The target was a bacterial DUF1971 domain-containing protein.

Target sequence: MTAPLPYRSTPVFDEETLPAALRASHSTKAGTWGLIRVIEGELKLTFPETGRTLLLAPGSPGQVNPGEIHFVTPLGPMRMQVDFHSLPPLPA

Starting nanobody, numbered sequentially and not by an antibody scheme: QLQLVESGGGLVQAGGSMRLSCAASRNISDYQTGWHRQAPGKQRELVAKIVNGRTYYADSVKGRFTISRDNTKNTVYLQMNSLKVEDTAVYYCAALDQDTLEDYWGQGTQVTVSS

Backbone model:
């Protein structure tokens, strides 16, 4: 299965450049999936509405569905990037 | 870039009301906008936010505070009722660009609630 292509990606962020608003509850815009990819290190993804958490690392990205409130917490030095998709980026 | 300027803060008695305004330098309809606060010696915390037309509030302010936005005036408001001494903080307006994930912050406005 060919991985879908994002329509937009953020710059690479590290633990110092990660915007503060992403460390607090937010979501994607309507109709948009986010794929959070960790290039180096570890990042915790939290969904406060359900209490669910995921540990993200290289090769272990996190998906955010449209409208899902979430935030991220670096677990030390890390580098990450967000890809935006108009269709679900990860296999079901 | 996007500039945010808060106003409306000041001194208020406990049990009173106050309305904060955040004027944006351009159209904000495509931004996630909200209010954060930082009390002395504490970390900045989310107070209220508008995300895709939905509103979110910290538990400590639910039922007392109301966020609203007037896109024609590029302004975000925070109506604060039944104020408590614990609400004393610097209040910051924030906006998140949904396409770039860049955030923008105002310089803050002081709210002091006296007993």
């Amino acid at each position: 299965m060919t991985a879908p292509l994002p329509y937009r990606s953020t710059p690479v962020f590290d633990e110092e450049t990660l915007p503060a608003a992403l460390r607090a509850s937010h979501s994607t815009k309507a109709g948009t999936w986010g794929l959070i990819r960790v290039i180096e290190g570890e990042l915790k993804l939290t969904f406060p509405e359900t209490g669910r958490t995921l540990l993200l690392a290289p090769g272990s990205p996190g998906q955010v569905n449209p409208g899902e409130i979430h935030f991220v917490t670096p677990l030390g030095p890390m580098r990450m990037q967000v890809d935006f998709h108009s269709l679900p980026p990860l296999p079901a | 870039q996007l500039q945010l300027v808060e106003s409306g803060g000041g001194l208020v008695q406990a049990g009173g009301s106050m309305r904060l305004s955040c004027a944006a330098s351009r159209n904000i309809s495509d931004y996630q906008t909200g209010w954060h606060r930082q009390a002395p010696g504490k970390q900045r915390e989310l107070v209220a936010k508008i995300v895709n037309g939905r509103t979110y509030y910290a538990d400590s302010v639910k039922g007392r505070f109301t966020i609203s936005r007037d896109n024609t005036k590029n302004t975000v408001y925070l109506q604060m009722n039944s104020l408590k001494v614990e609400d004393t903080a610097v209040y910051y307006c924030a906006a998140l660009d949904q396409d770039t994930l860049e955030d923008y912050w105002g310089q803050g406005t002081q709210v002091t609630v006296s007993s």

Every structure and binding effect described here was computed, not measured.

Introduced into the starting design, D103N produced a predicted loss in binding and was set aside. In the binder's CDR3, D103 had rested against target P19, just ahead of a helical stretch. The mutant could not be placed reliably on the target, so its contacts were unknown. Because asparagine is nearly the same size as aspartate, the result suggested that the negative charge mattered.

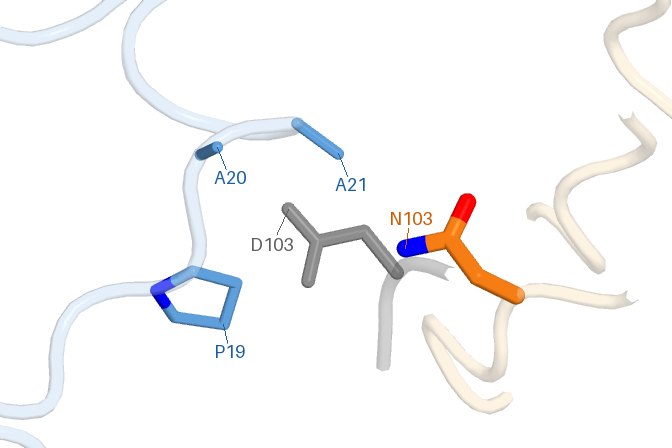
The D103N edit, with the old side chain in gray, the new one in orange, and target P19, A20 and A21 in blue. In every panel, a dashed line is a polar contact in that particular model; a bond that most other predictions lack is treated as absent in the text.

For mutant N52Y, predicted affinity was lower than that of the starting design. The binder's N52, in CDR2, had hydrogen bonded to target S27 and the backbone of T28, whereas tyrosine gave no dependable model of the complex. A large ring probably could not approach this loop as the short amide had, and asparagine stayed.

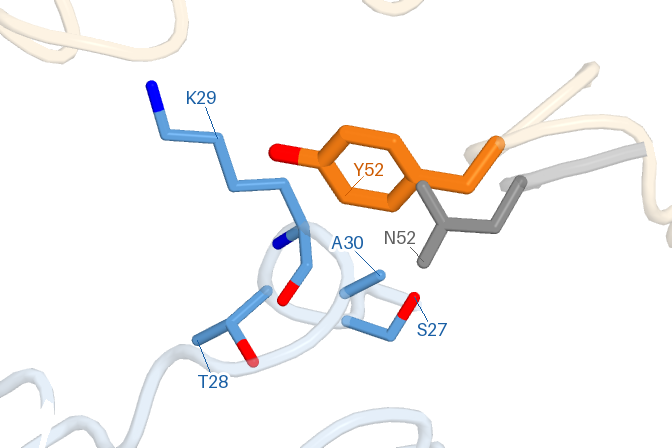
The N52Y edit beside target S27, T28, K29 and A30.

The computed verdict on L101Y was a greatly improved binder, which became the best design so far. Leucine at this CDR3 position had lain against target T10, L22, V82 and F84, a largely nonpolar patch. Tyrosine kept those partners and also reached H26, so the larger, flatter side chain may have filled the site more completely. Elsewhere, binder V51 gained contact with target H26 and I69, and binder T100 with target R8, while binder N52 lost its bond to the target's T28 backbone.

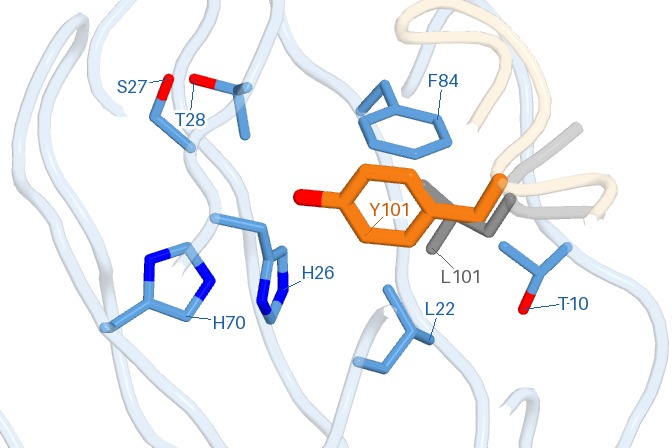
The L101Y edit among target T10, L22, H26, H70 and F84.

Made in the best design so far, V51T weakened predicted binding and was dropped. The CDR2 valine had been in contact with target H26 and I69, but threonine only grazed S27. The two side chains are similar in shape, which suggested that trading a methyl group for a hydroxyl had cost useful nonpolar packing.

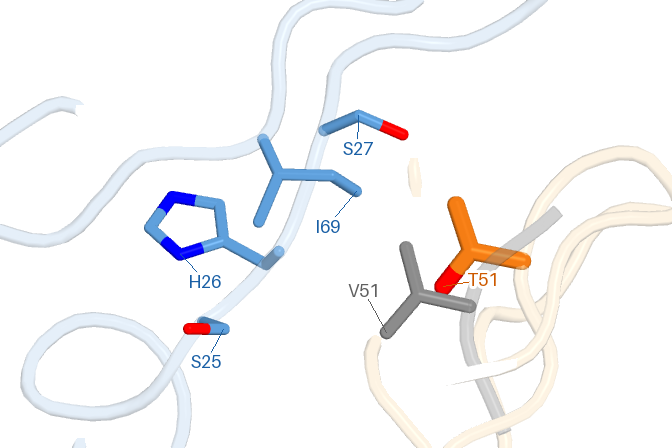
The V51T edit near target S25, H26, S27 and I69.

The predicted affinity of mutant Y56F was similar to that of the best design so far, and the edit was not adopted. Either ring at this CDR2 position lay against target S25 and I69. Removing the hydroxyl eliminated a hydrogen bond to target E49, and binder D103 also lost its bond to the target's A20 backbone. The ring therefore seemed to matter more than its hydroxyl.

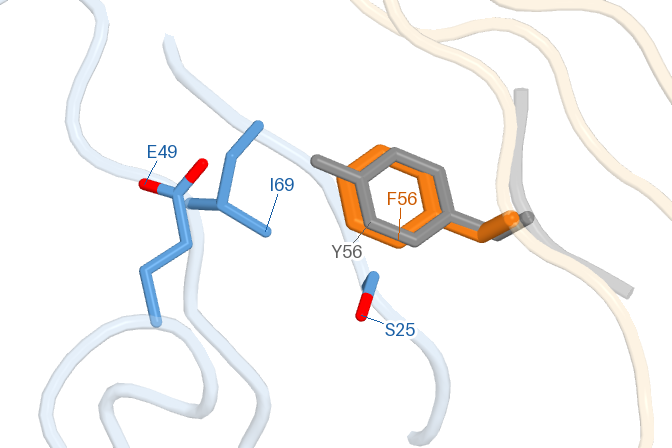
The Y56F edit with target S25, E49 and I69.

Mutant V51F was predicted to be an equivalent binder, so valine remained. Phenylalanine preserved the contacts with target H26 and I69 and added S27. Other contacts shifted in both directions: binder Y101 reached target F13, for example, while binder Y56 lost target I69. The position appeared to tolerate a larger nonpolar group without any net benefit.

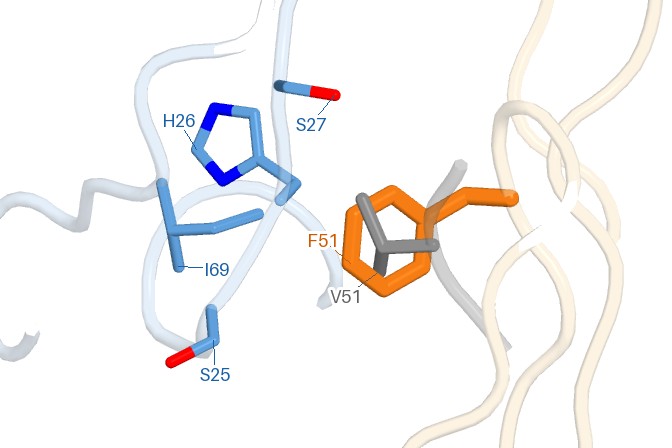
The V51F edit beside target S25, H26, S27 and I69.

Introduced into the best design so far, D103E produced a large predicted gain in binding and was carried forward with L101Y. In this background the aspartate had touched target P19 and hydrogen bonded to the backbone of A20 and A21. Glutamate retained all of this and also packed against A20. The first turn of a helix exposes backbone NH groups that suit a carboxylate, and the extra methylene may have let the charge meet them more comfortably. The small change in contacts did not by itself explain the size of the gain.

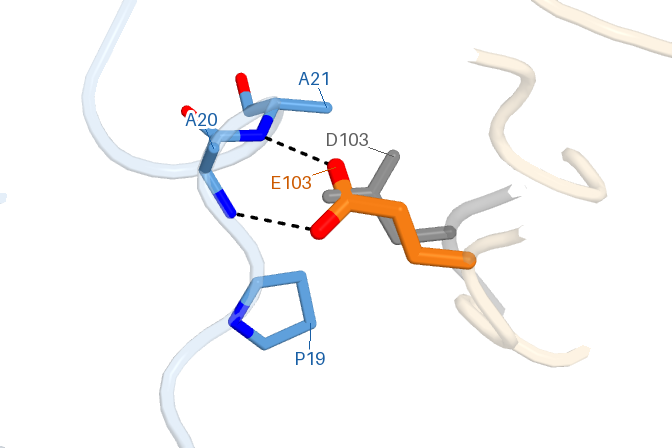
The D103E edit next to target P19, A20 and A21.

With the reversion Y101L, predicted affinity fell below that of the new best design, and tyrosine was retained. Leucine touched the same target residues as tyrosine had here, T10, L22, V82 and F84, and added F13. The binder also gained hydrogen bonds elsewhere, but lost packing against target H26, K29 and R8. These mixed changes gave no clear explanation, although the ring had now been favored in both backgrounds.

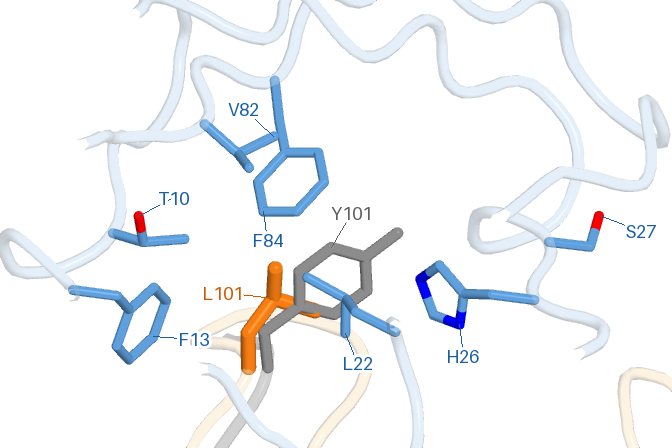
The Y101L edit among target T10, F13, L22, V82 and F84.

The computed verdict on D99E was a comparable binder, and the edit was left out. The backbone of this CDR3 residue had hydrogen bonded to target R8, while its side chain formed a salt bridge with target K29. Glutamate kept both and added a salt bridge to R8. Surface charge pairs compete with water, which may be why the addition brought no evident advantage.

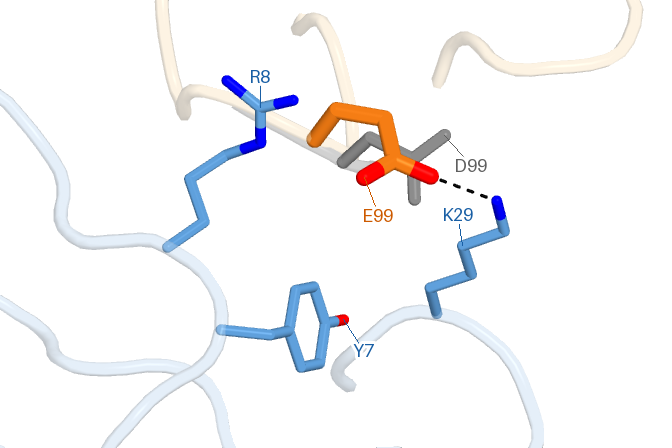
The D99E edit with target Y7, R8 and K29.

Placed in the best design so far, E103M caused a large predicted loss in binding and was rejected. Methionine lay against target P19 and A21, but glutamate's hydrogen bonds to the A20 and A21 backbone were gone. The binder's framework residue W105 also lost contact with target A20. A long, flexible side chain was apparently insufficient without the carboxylate.

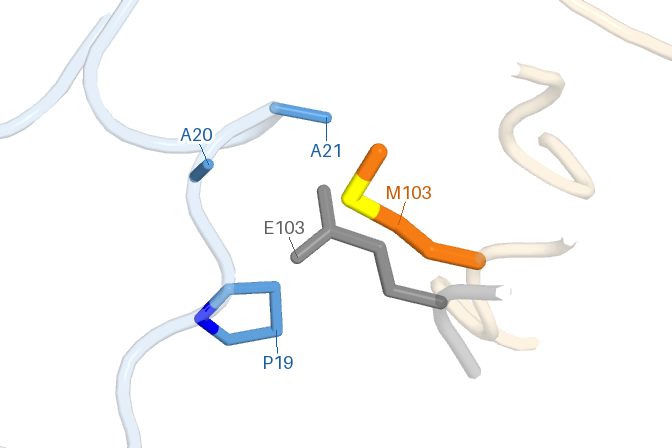
The E103M edit beside target P19, A20 and A21.

For mutant E103L, predicted affinity was far below that of the best design so far, so glutamate stayed. No reliable bound arrangement emerged from which to read contacts. A leucine side chain cannot accept hydrogen bonds from the target's A20 and A21 backbone, and the result fitted a preference for an acid at this end of the helix.

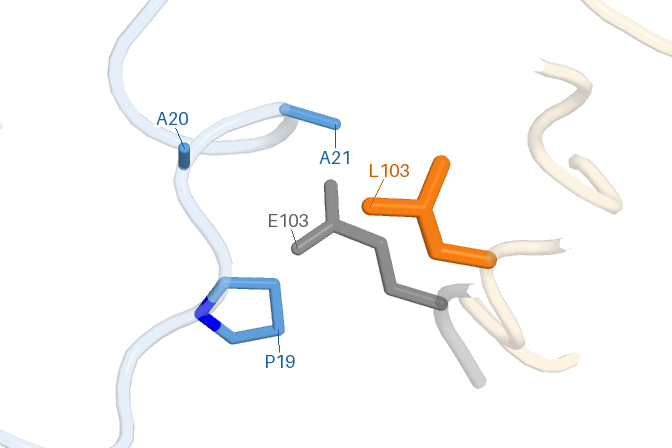
The E103L edit near target P19, A20 and A21.

Mutant Y56F, now made in the presence of binder E103, was predicted to be an improved binder and became the best design so far. Both rings touched target S25 and I69, but in this background tyrosine had no hydrogen bond to target E49 to give up. Shedding an unpaired hydroxyl may therefore have helped. Binder N52 also regained its bond to the target's T28 backbone, and binder R54 and L96 reached target I69 and P19, respectively, although some packing against target K29 and R8 was lost. The same edit had thus been neutral in one setting and favorable in another.

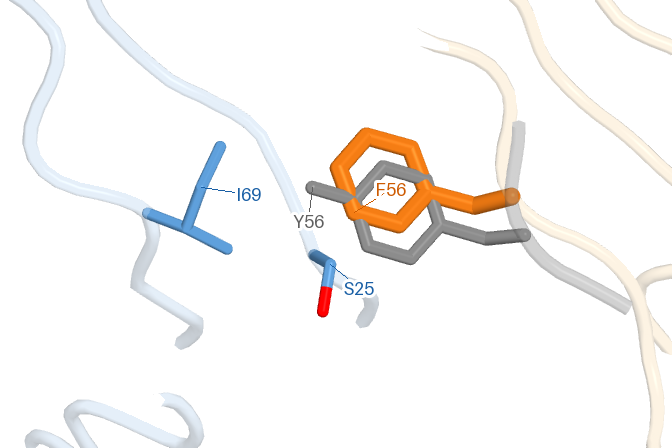
The Y56F edit with target S25 and I69.

Introduced into this new best design, L96K produced a steep predicted loss in binding and was discarded. The CDR3 leucine had nestled against target P19, A21 and L22, whereas lysine merely brushed A21. Binder Q32, K49 and N52 each lost hydrogen bonding to the target, despite new contacts elsewhere. A charge facing this nonpolar patch probably disturbed the fit well beyond the edited position.

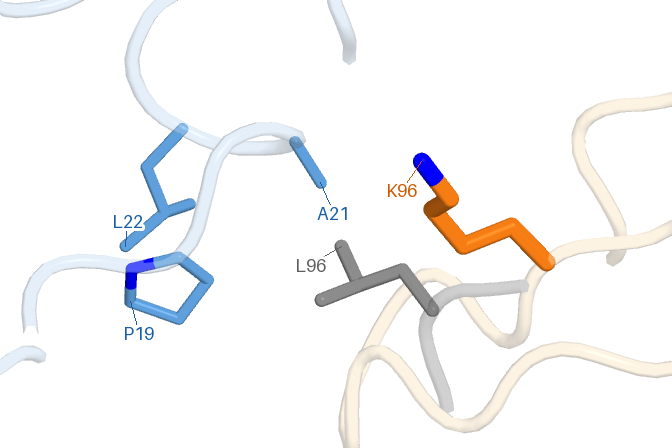
The L96K edit beside target P19, A21 and L22.

When V51T was tried again, predicted affinity was lower than that of the best design so far, and valine was kept. Here valine had touched target S27, while threonine held no consistent contact with the target. The repeated loss supported a preference for a nonpolar side chain at this position.

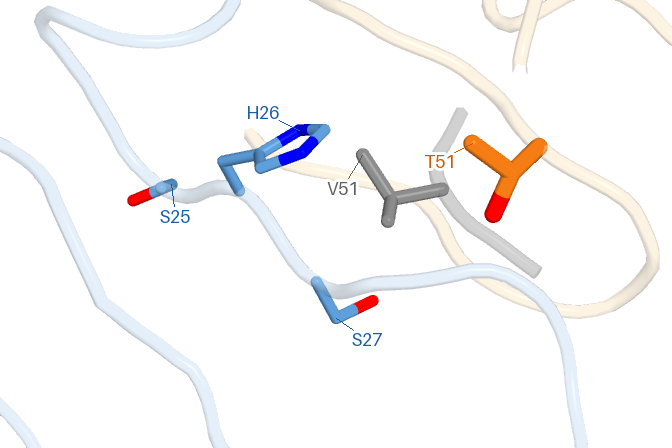
The V51T edit near target S25, H26 and S27.

The computed verdict on F56I was an impaired binder, and phenylalanine remained. The ring had spanned target S25 and I69, but isoleucine reached only S25. Nonpolar character alone seemed inadequate, perhaps because the branched chain lacked the ring's reach and flat face.

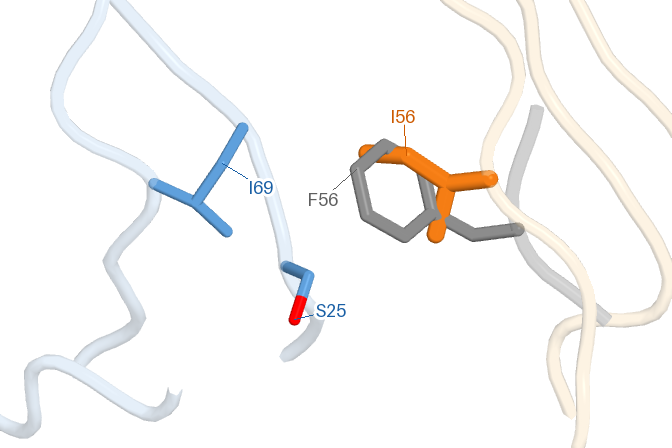
The F56I edit with target S25 and I69.

Made in the best design so far, L96G sharply reduced predicted binding and was not kept. Glycine removed the side chain that had met target P19, A21 and L22, and the mutant gave no trustworthy model of the complex. Lost packing and a more flexible CDR3 were both plausible causes.

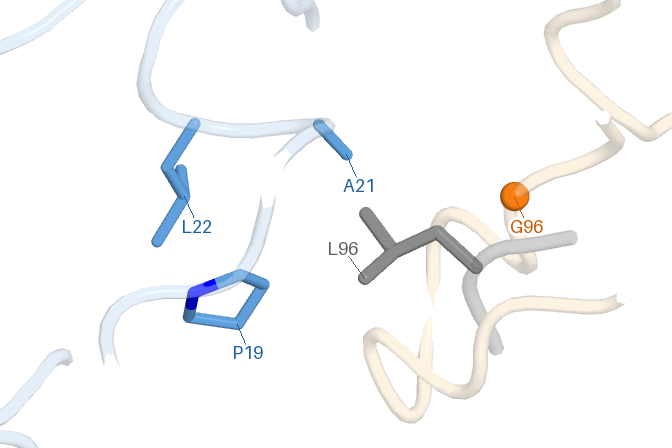
The L96G edit next to target P19, A21 and L22.

For mutant L96I, predicted affinity was far lower than that of the best design so far, so leucine stayed. Isoleucine kept contact with target A21 but lost P19 and L22. Binder Q32 and K49 lost hydrogen bonds to the target backbone as binder Q98 formed new ones, and binder Y101 lost target F13. Since isoleucine is an isomer of leucine that branches closer to the backbone, the site appeared to select for shape as well as nonpolar character.

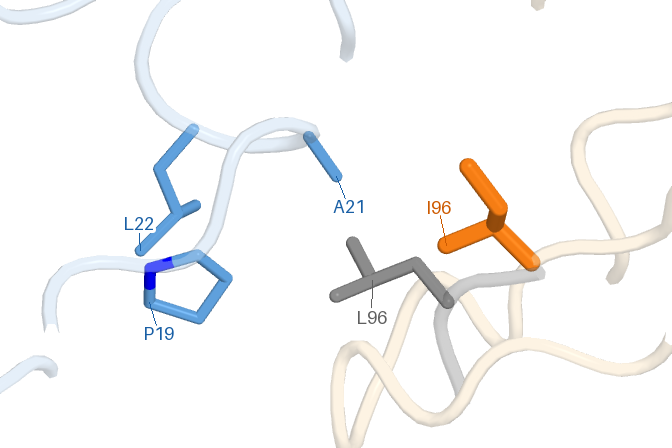
The L96I edit among target P19, A21 and L22.

Mutant F56H was predicted to be a severely impaired binder and was rejected. Histidine lost phenylalanine's contact with target I69 and only skimmed S25. Its smaller, more polar ring was probably a poor partner for the hydrocarbon side chain of target I69.

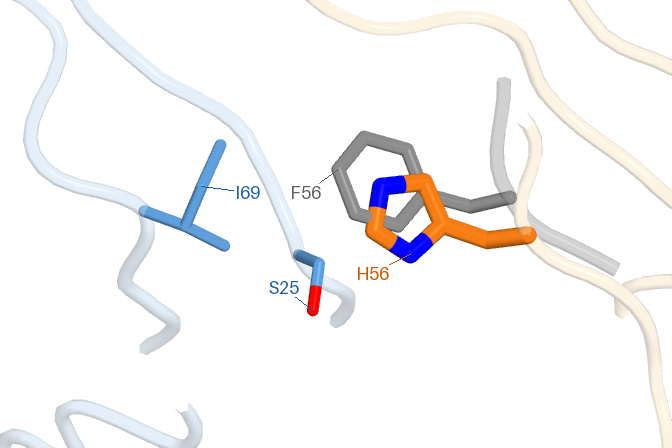
The F56H edit beside target S25 and I69.

The best design overall was Y56F/L101Y/D103E, which had a confidently modelled interface and was predicted to bind far better than the starting nanobody.

Final sequence: QLQLVESGGGLVQAGGSMRLSCAASRNISDYQTGWHRQAPGKQRELVAKIVNGRTFYADSVKGRFTISRDNTKNTVYLQMNSLKVEDTAVYYCAALDQDTYEEYWGQGTQVTVSS

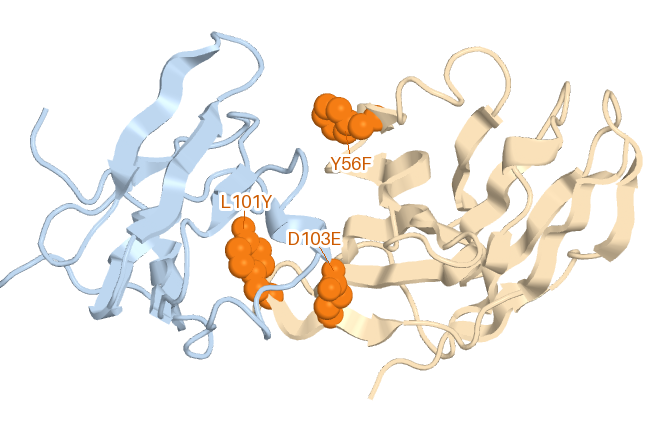
The final complex, with the target in pale blue, the binder in pale orange, and the side chains changed by Y56F/L101Y/D103E as orange spheres.

Against this target, the predictions favored a CDR3 anchored at binder positions 96, 101 and 103. They called for leucine at 96 to fit target P19, A21 and L22, and for tyrosine at 101 to cover target T10, F13, L22, H26, V82 and F84. At 103 they favored an acid, preferably glutamate, bonded to the target's A20 and A21 backbone. Either acid served at binder position 99, opposite target K29.

In CDR2, the predictions favored a nonpolar residue at 51, asparagine at 52 to hydrogen bond with target S27 and T28, and phenylalanine at 56 to span target S25 and I69. They argued against an uncharged residue at 103, a return to leucine at 101, lysine, glycine or even isoleucine at 96, threonine at 51, tyrosine at 52, and isoleucine or histidine at 56.